Engineer: The target is the phage gp6-like head-tail connector protein from Limosilactobacillus.

Target sequence: MIDTQSMLDELCLDATDETTQLITDLLSQSESIIRDSVDKTKSIASYEQDPIFIRAAKTLCTQLYYDRTLTGGMSLGLQMMINHLKGEVGADGYKPNSTV

Starting minibinder: SELEEKRETLLEQLDKLEEIVPDASEEGKEIIKEIRENPENYSTKEAEKLVDRFLEIMLKEHPEMEGDYAIQNVEAAFFLYAERKDKEERERQ

Co-folded model of the target and the binder:
Amino acid sequence: MIDTQSMLDELCLDATDETTQLITDLLSQSESIIRDSVDKTKSIASYEQDPIFIRAAKTLCTQLYYDRTLTGGMSLGLQMMINHLKGEVGADGYKPNSTV
Amino acid sequence: SELEEKRETLLEQLDKLEEIVPDASEEGKEIIKEIRENPENYSTKEAEKLVDRFLEIMLKEHPEMEGDYAIQNVEAAFFLYAERKDKEERERQ
């Protein structure tokens, strides 16, 4: 589980009930978005073992904090991390027998 | 090699960042130079700290760059490079 306080520190936000709830919700949304982009059949808990997933979730959380509609789209850096995760899932034996 | 490809990507993102920040302070320029010339010296955690230091300097000197994608792109490229390097090091042990 990504530490909400760690994310508040990155955003230079004081920990209040409101900021804690907001960032907790944005982190959860960010994890779901990234998992769904990579392979939605895998649990969030499995992705949380990969430090690239953790960094990607924090990066997306930052983007959502400043722009809830992602008007500028995902950054190239976020896309690079998602592409990396897609390659790992495809190569790593996370695949079922999909090559029937 | 995959590590060399990630290094090339990092250098490309650094080049793009430098186009946006032509008058970075001496400390900011030194950090960019360190990442460019010696990225293999940094673990994943050390890479995060170095980019955090750069962000701190940039926000103080150029607050209009808060949340700028160019800095995030360098962070991602550096993090991917450092993580690949750490993985290869673990596999050799």

Analyst: All structures and outcomes here are computed predictions, untested by experiment.

Engineer: The first round changes binder Q to L at position 13, N to Y at 73 and L to W at 80. What happens?

Analyst: Originally, Q13 grazes target L76, N73 hydrogen-bonds to the target G77 backbone, and L80 nestles among target I52, M80, M81 and H84. The variant scores far below the start, which remains the current lead. No reliable pose emerges. The larger rings may crowd the interface, but no single substitution can be blamed.

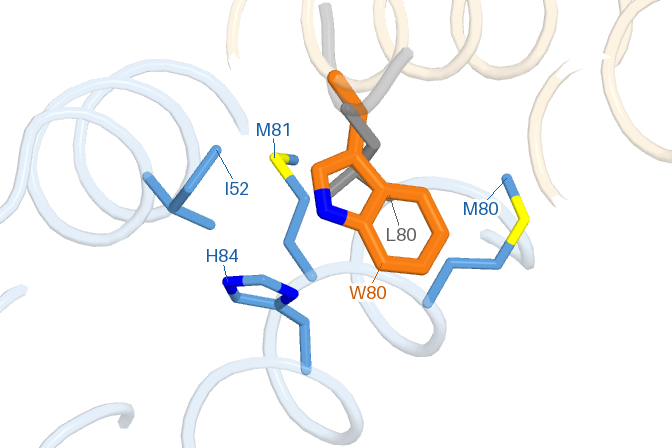
L to W at binder position 80, overlaid on the starting pose, with the old side chain gray, the new one orange, and target I52, M80, M81 and H84 blue. The close-ups each come from a single predicted structure, whose polar contacts are dashed; only those that persist from model to model count as bonds in the text.

Engineer: What about E to L at position 75?

Analyst: E75, in binder helix 4, forms a salt bridge with target R55. Predicted affinity is about the same, so glutamate stays. Leucine finds no lasting partner, but new contacts elsewhere, including binder L55 with target E10, may offset the lost bridge.

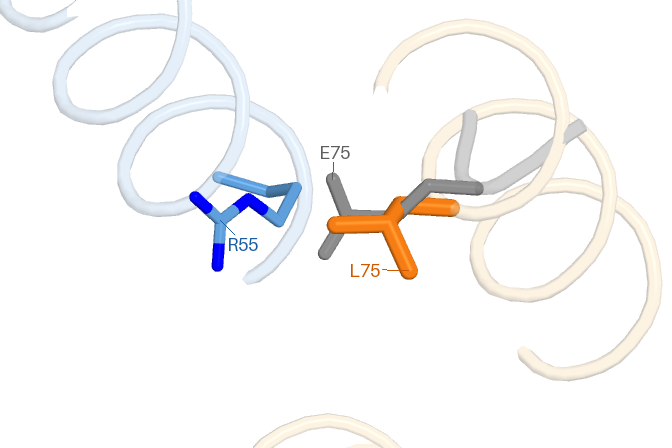
E to L at position 75, beside target R55.

Engineer: And E to K at position 56?

Analyst: E56, in helix 3, has no consistent target contact. The substitution is predicted to strengthen binding and gives a new current lead. Lysine hydrogen-bonds to the backbone of target D9 and touches target C12. A long, positive side chain probably suits this acidic stretch better than another acid.

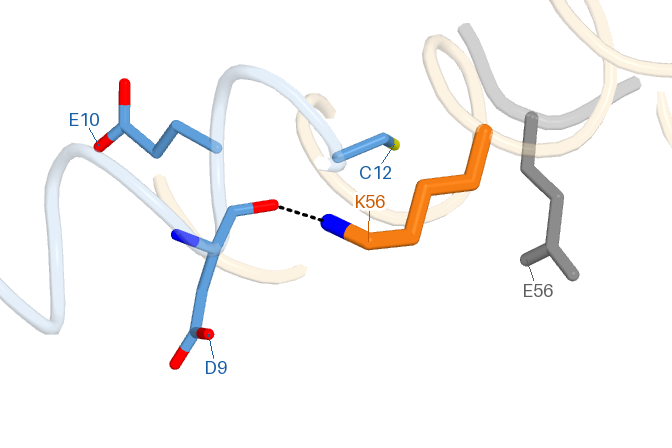
E to K at position 56, with target D9, E10 and C12.

Engineer: How does T to Y at position 44 fare?

Analyst: T44, also in helix 3, has no regular partner on the target. The variant scores level with the current lead and is set aside. Tyrosine rests against target P51 and hydrogen-bonds to its backbone, but binder E48 loses its salt bridge to target R55, so gains and losses may cancel.

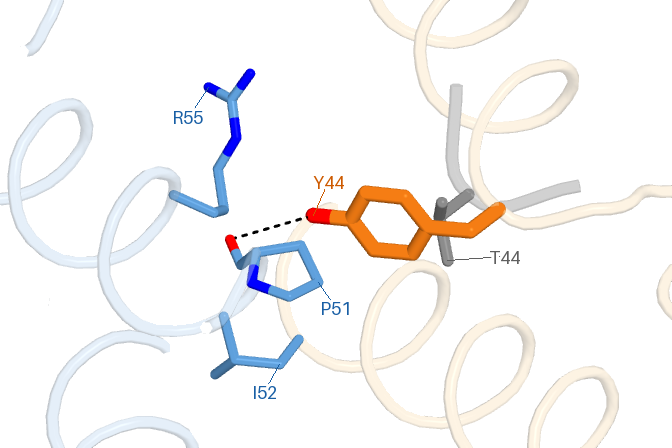
T to Y at position 44, near target P51, I52 and R55.

Engineer: Suppose T to Y at position 44 comes with D to R at 68 and Y to N at 69?

Analyst: Neither T44 nor D68 steadily engages the target. Y69, in helix 4, touches target Q63, G73 and S75 and hydrogen-bonds to the G73 backbone. Predicted affinity increases, and all three substitutions carry forward. Y44 now meets target P51 and I52, R68 lies against target Y66, and N69 retains only target S75. Since Y44 alone is neutral, the gain probably involves position 68, position 69 or the combination.

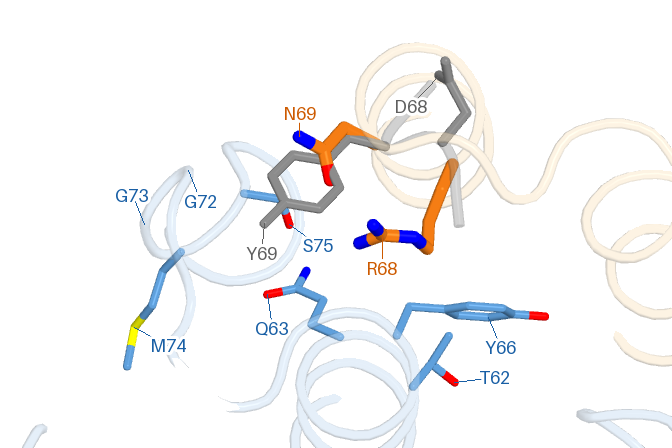
D to R at position 68 and Y to N at 69, with target residues including Q63, Y66, G73 and S75.

Engineer: What does N to T at position 73 do?

Analyst: N73 touches target L76 and hydrogen-bonds to the target G77 backbone. The substitution is predicted to be harmless but brings no gain, so asparagine stays. Threonine preserves both interactions and also rests against G77, suggesting that either small polar side chain fits.

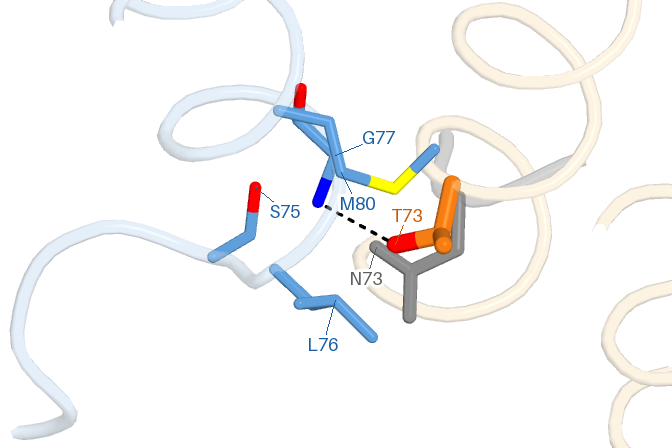
N to T at position 73, with target S75, L76, G77 and M80.

Engineer: And Y to L at position 44?

Analyst: Y44 lies across target P51 and I52. Predicted binding is essentially unchanged, and tyrosine is retained. Leucine reaches only P51, while binder F79 picks up target I52, which may make the ring dispensable.

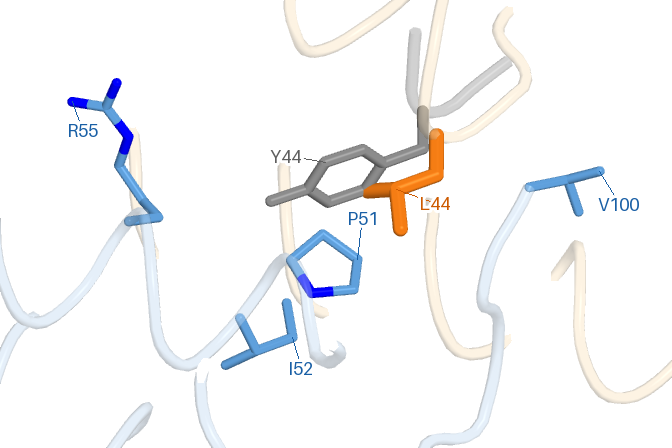
Y to L at position 44, near target P51, I52 and R55.

Engineer: What comes of M to Q at position 65?

Analyst: M65, early in helix 4, sits against target loop residue G72. The two designs score alike, so methionine remains. Glutamine only brushes target D67, T71 and G72, which suggests that the methionine contact contributes little.

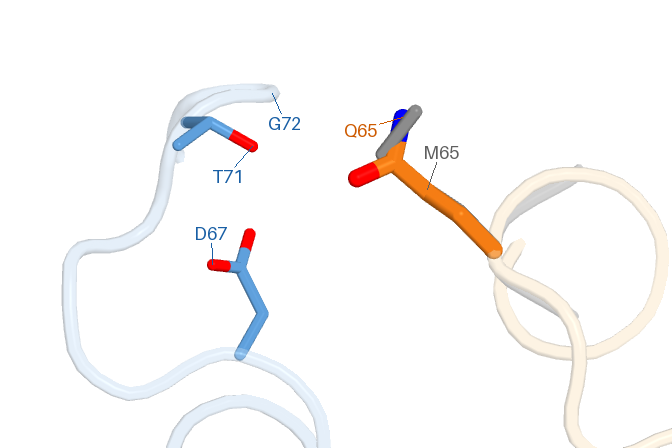
M to Q at position 65, with target D67, T71 and G72.

Engineer: How about Q to H at position 72?

Analyst: Q72, in helix 4, contacts target T59 and T62. Histidine is predicted to weaken binding and is dropped. It touches the same threonines, so its own contacts don't explain the decline. The stiffer ring may shift the fit, as binder P63 loses target Y66.

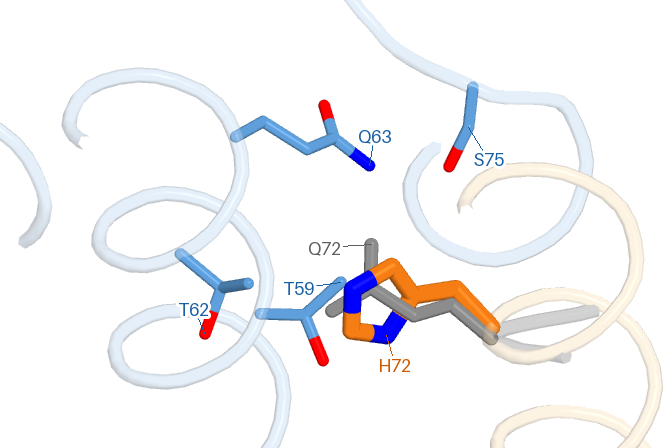
Q to H at position 72, among target T59, T62, Q63 and S75.

Engineer: This round changes R to L at position 68. What follows?

Analyst: R68 leans on target Y66. Leucine is inferior by the score, so arginine stays. Leucine touches target T62 as well as Y66, yet binder P63 parts from Y66 and binder N69 from target S75. A purely hydrophobic side chain may sit less comfortably on this partly polar patch.

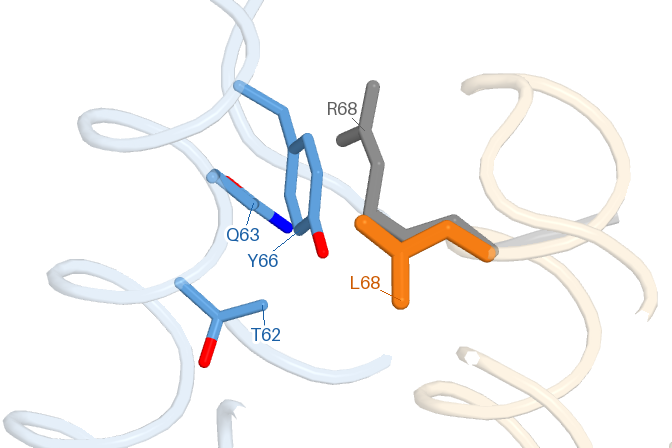
R to L at position 68, facing target T62, Q63 and Y66.

Engineer: What about D to E at position 52, M to R at 65 and N to K at 73 together?

Analyst: Binder D52 sits near the similarly charged target E10, M65 touches target G72, and N73 engages target L76 and G77. Predicted affinity decreases sharply, and the current lead stands. E52 lies near another acid, target D9, R65 only skims G72, and K73 keeps L76 but lacks the hydrogen bond to G77. That loss is a plausible cause, though this round doesn't isolate it.

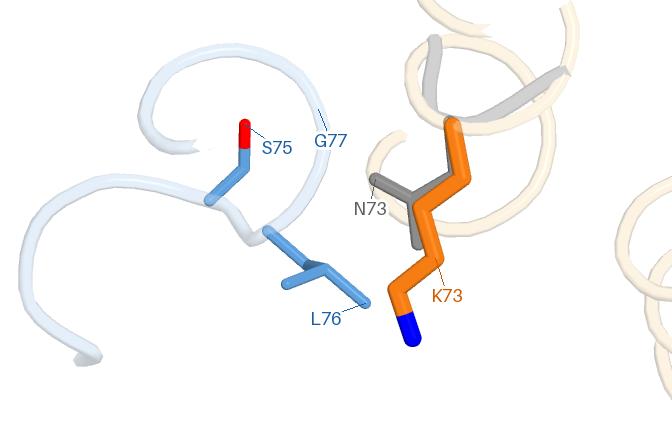
N to K at position 73, beside target S75, L76 and G77.

Engineer: And G to A at position 67?

Analyst: G67, in helix 4, makes no persistent target contact. The substitution is predicted to be neutral and is not kept. Alanine doesn't engage the target either, and its usual preference for helices brings no evident benefit.

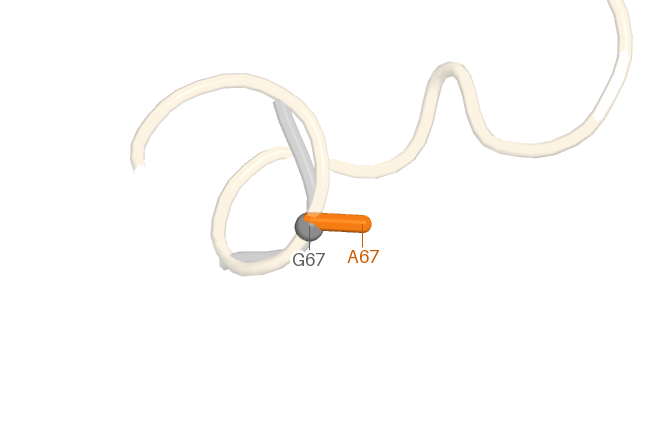
G to A at position 67, with no target residue near enough to show.

Engineer: What happens with E to W at position 75?

Analyst: E75 pairs with target R55 while lying close to the negative target E10. Tryptophan is predicted to be very harmful, so glutamate remains. The ring touches R55 without a salt bridge, and contacts with target D9, T62 and Y66 are lost elsewhere. Because leucine is tolerated here in an earlier design, bulk is a likelier cause than lost charge alone.

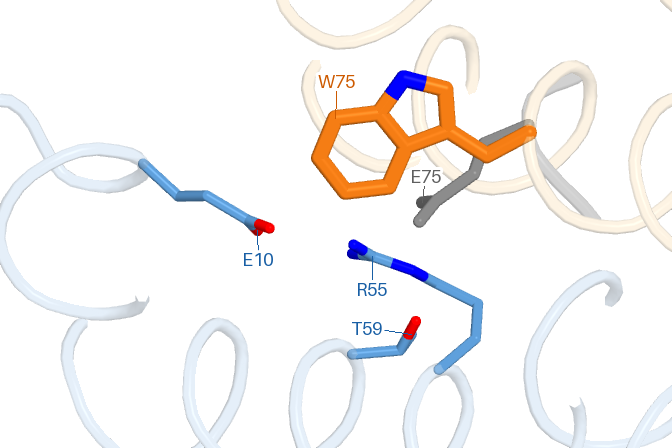
E to W at position 75, with target E10, R55 and T59.

Engineer: How does K to Y at position 45 compare?

Analyst: K45, in helix 3, has no stable contact with the target. The variant scores below the current lead and is discarded. Tyrosine finds no partner either, so the cause is unclear. It may be indirect, since binder L55 and K56 lose contacts with target E10 and D9, respectively.

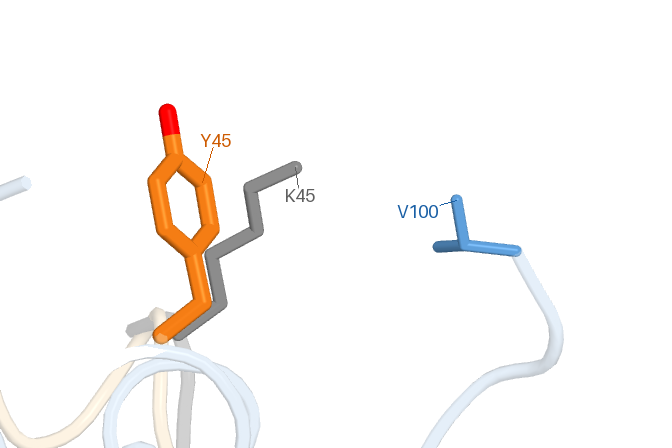
K to Y at position 45, with target V100.

Engineer: What about D to I at position 52?

Analyst: Binder D52, in helix 3, holds its negative charge near target E10. The substitution is predicted to be helpful and joins the current lead. Isoleucine rests against E10, binder K56 gains a salt bridge with target D9, and binder Q72 hydrogen-bonds to target Q63. Removing the repulsion probably lets helix 3 settle against this acidic patch.

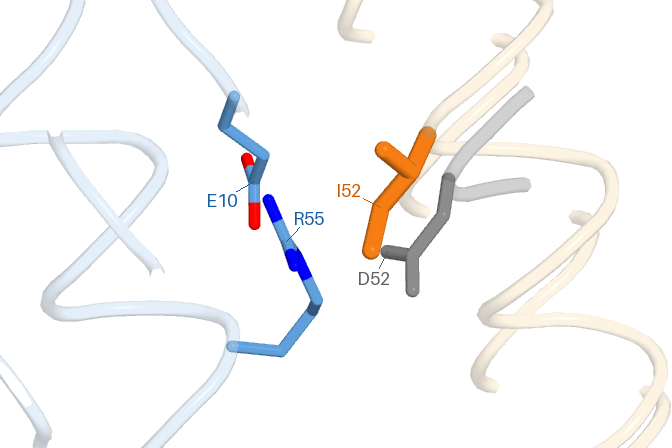
D to I at position 52, near target E10 and R55.

Engineer: And A to T at position 77?

Analyst: Binder A77, in helix 4, just reaches target M80. Predicted affinity holds steady, and alanine stays. Threonine makes fuller contact with M80, but binder N73 loses target L76, perhaps an even trade.

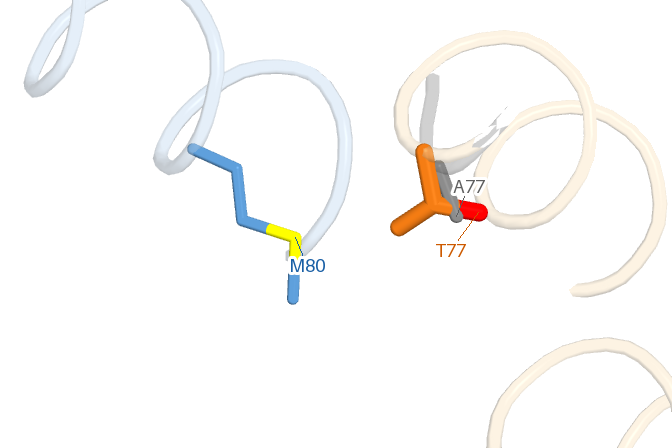
A to T at position 77, beside target M80.

Engineer: What does R to F at position 68 do?

Analyst: R68 still lies against target Y66. Phenylalanine is predicted to weaken binding greatly and is rejected. Like leucine, it touches target T62 and Y66 while its neighbors let go: binder P63, M65 and N69 lose target Y66, G72 and S75, respectively. Flexible, charged arginine seems to accommodate those neighbors better than either hydrophobic replacement.

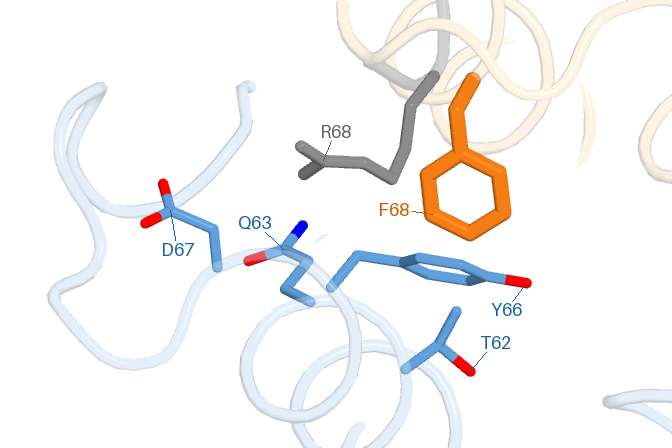
R to F at position 68, with target T62, Q63, Y66 and D67.

Engineer: What if I to D at position 52 accompanies M to L at 65 and F to L at 79?

Analyst: Binder I52 touches target E10, M65 meets target G72, and F79 rests on target R55. The variant scores about even with the current lead and is not adopted. D52 again sits near E10 but also forms a salt bridge with R55, L65 grazes G72, and L79 keeps R55. Binder K56 loses its bridge to target D9 while binder E48 gains one to R55. These exchanges may balance, but the individual effects can't be separated.

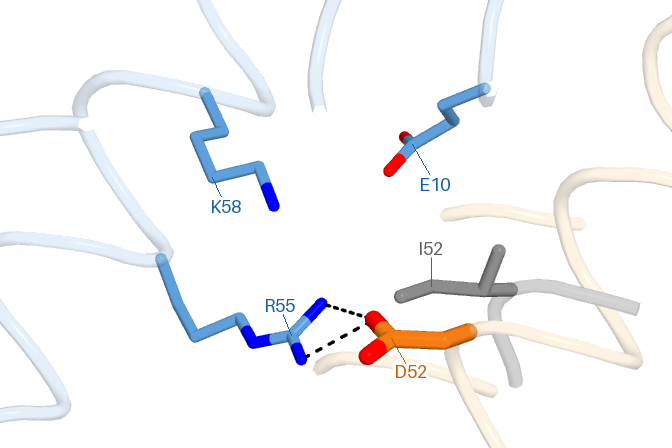
I to D at position 52, with target E10, R55 and K58.

Engineer: Which design ranks highest overall?

Analyst: The current lead, which scores far above the start and has a confidently predicted interface. It carries T to Y at position 44, D to I at 52, E to K at 56, D to R at 68 and Y to N at 69.

Final sequence: SELEEKRETLLEQLDKLEEIVPDASEEGKEIIKEIRENPENYSYKEAEKLVIRFLKIMLKEHPEMEGRNAIQNVEAAFFLYAERKDKEERERQ

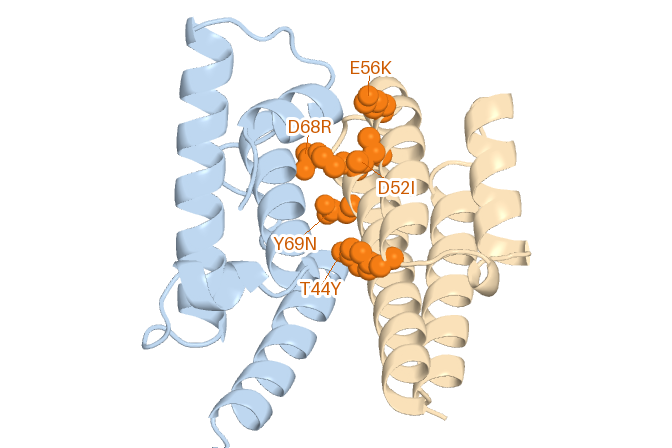
The whole final complex, with the target pale blue, the binder pale orange and side chains that differ from the start as orange spheres.

Engineer: So what does this target want from a binder?

Analyst: The predictions favor a helix 3 that complements the acidic target D9 and E10. The clearest gains come from lysine at binder position 56 and uncharged isoleucine at 52, although aspartate at 52 is tolerated in one combination. At 44, tyrosine or leucine covers target P51 without a clear advantage on its own.

Helix 4 carries most of the modelled interface. The predictions prefer arginine at 68 against target Y66, glutamine over histidine at 72 by target T59 and Q63, and a small polar residue at 73 that hydrogen-bonds to the target G77 backbone. Glutamate at 75 pairs with target R55, though leucine scores similarly. Binder A76 and L80 supply nonpolar contact around target I52, M80 and M81, but neither is varied alone.

The predictions disfavor leucine and especially phenylalanine at 68, tryptophan at 75 and, for unclear reasons, tyrosine at 45. Large side chains at 73 and 80 are suspect, though only from combined substitutions. Overall, they favor side chains that suit the local charge and leave neighboring contacts intact.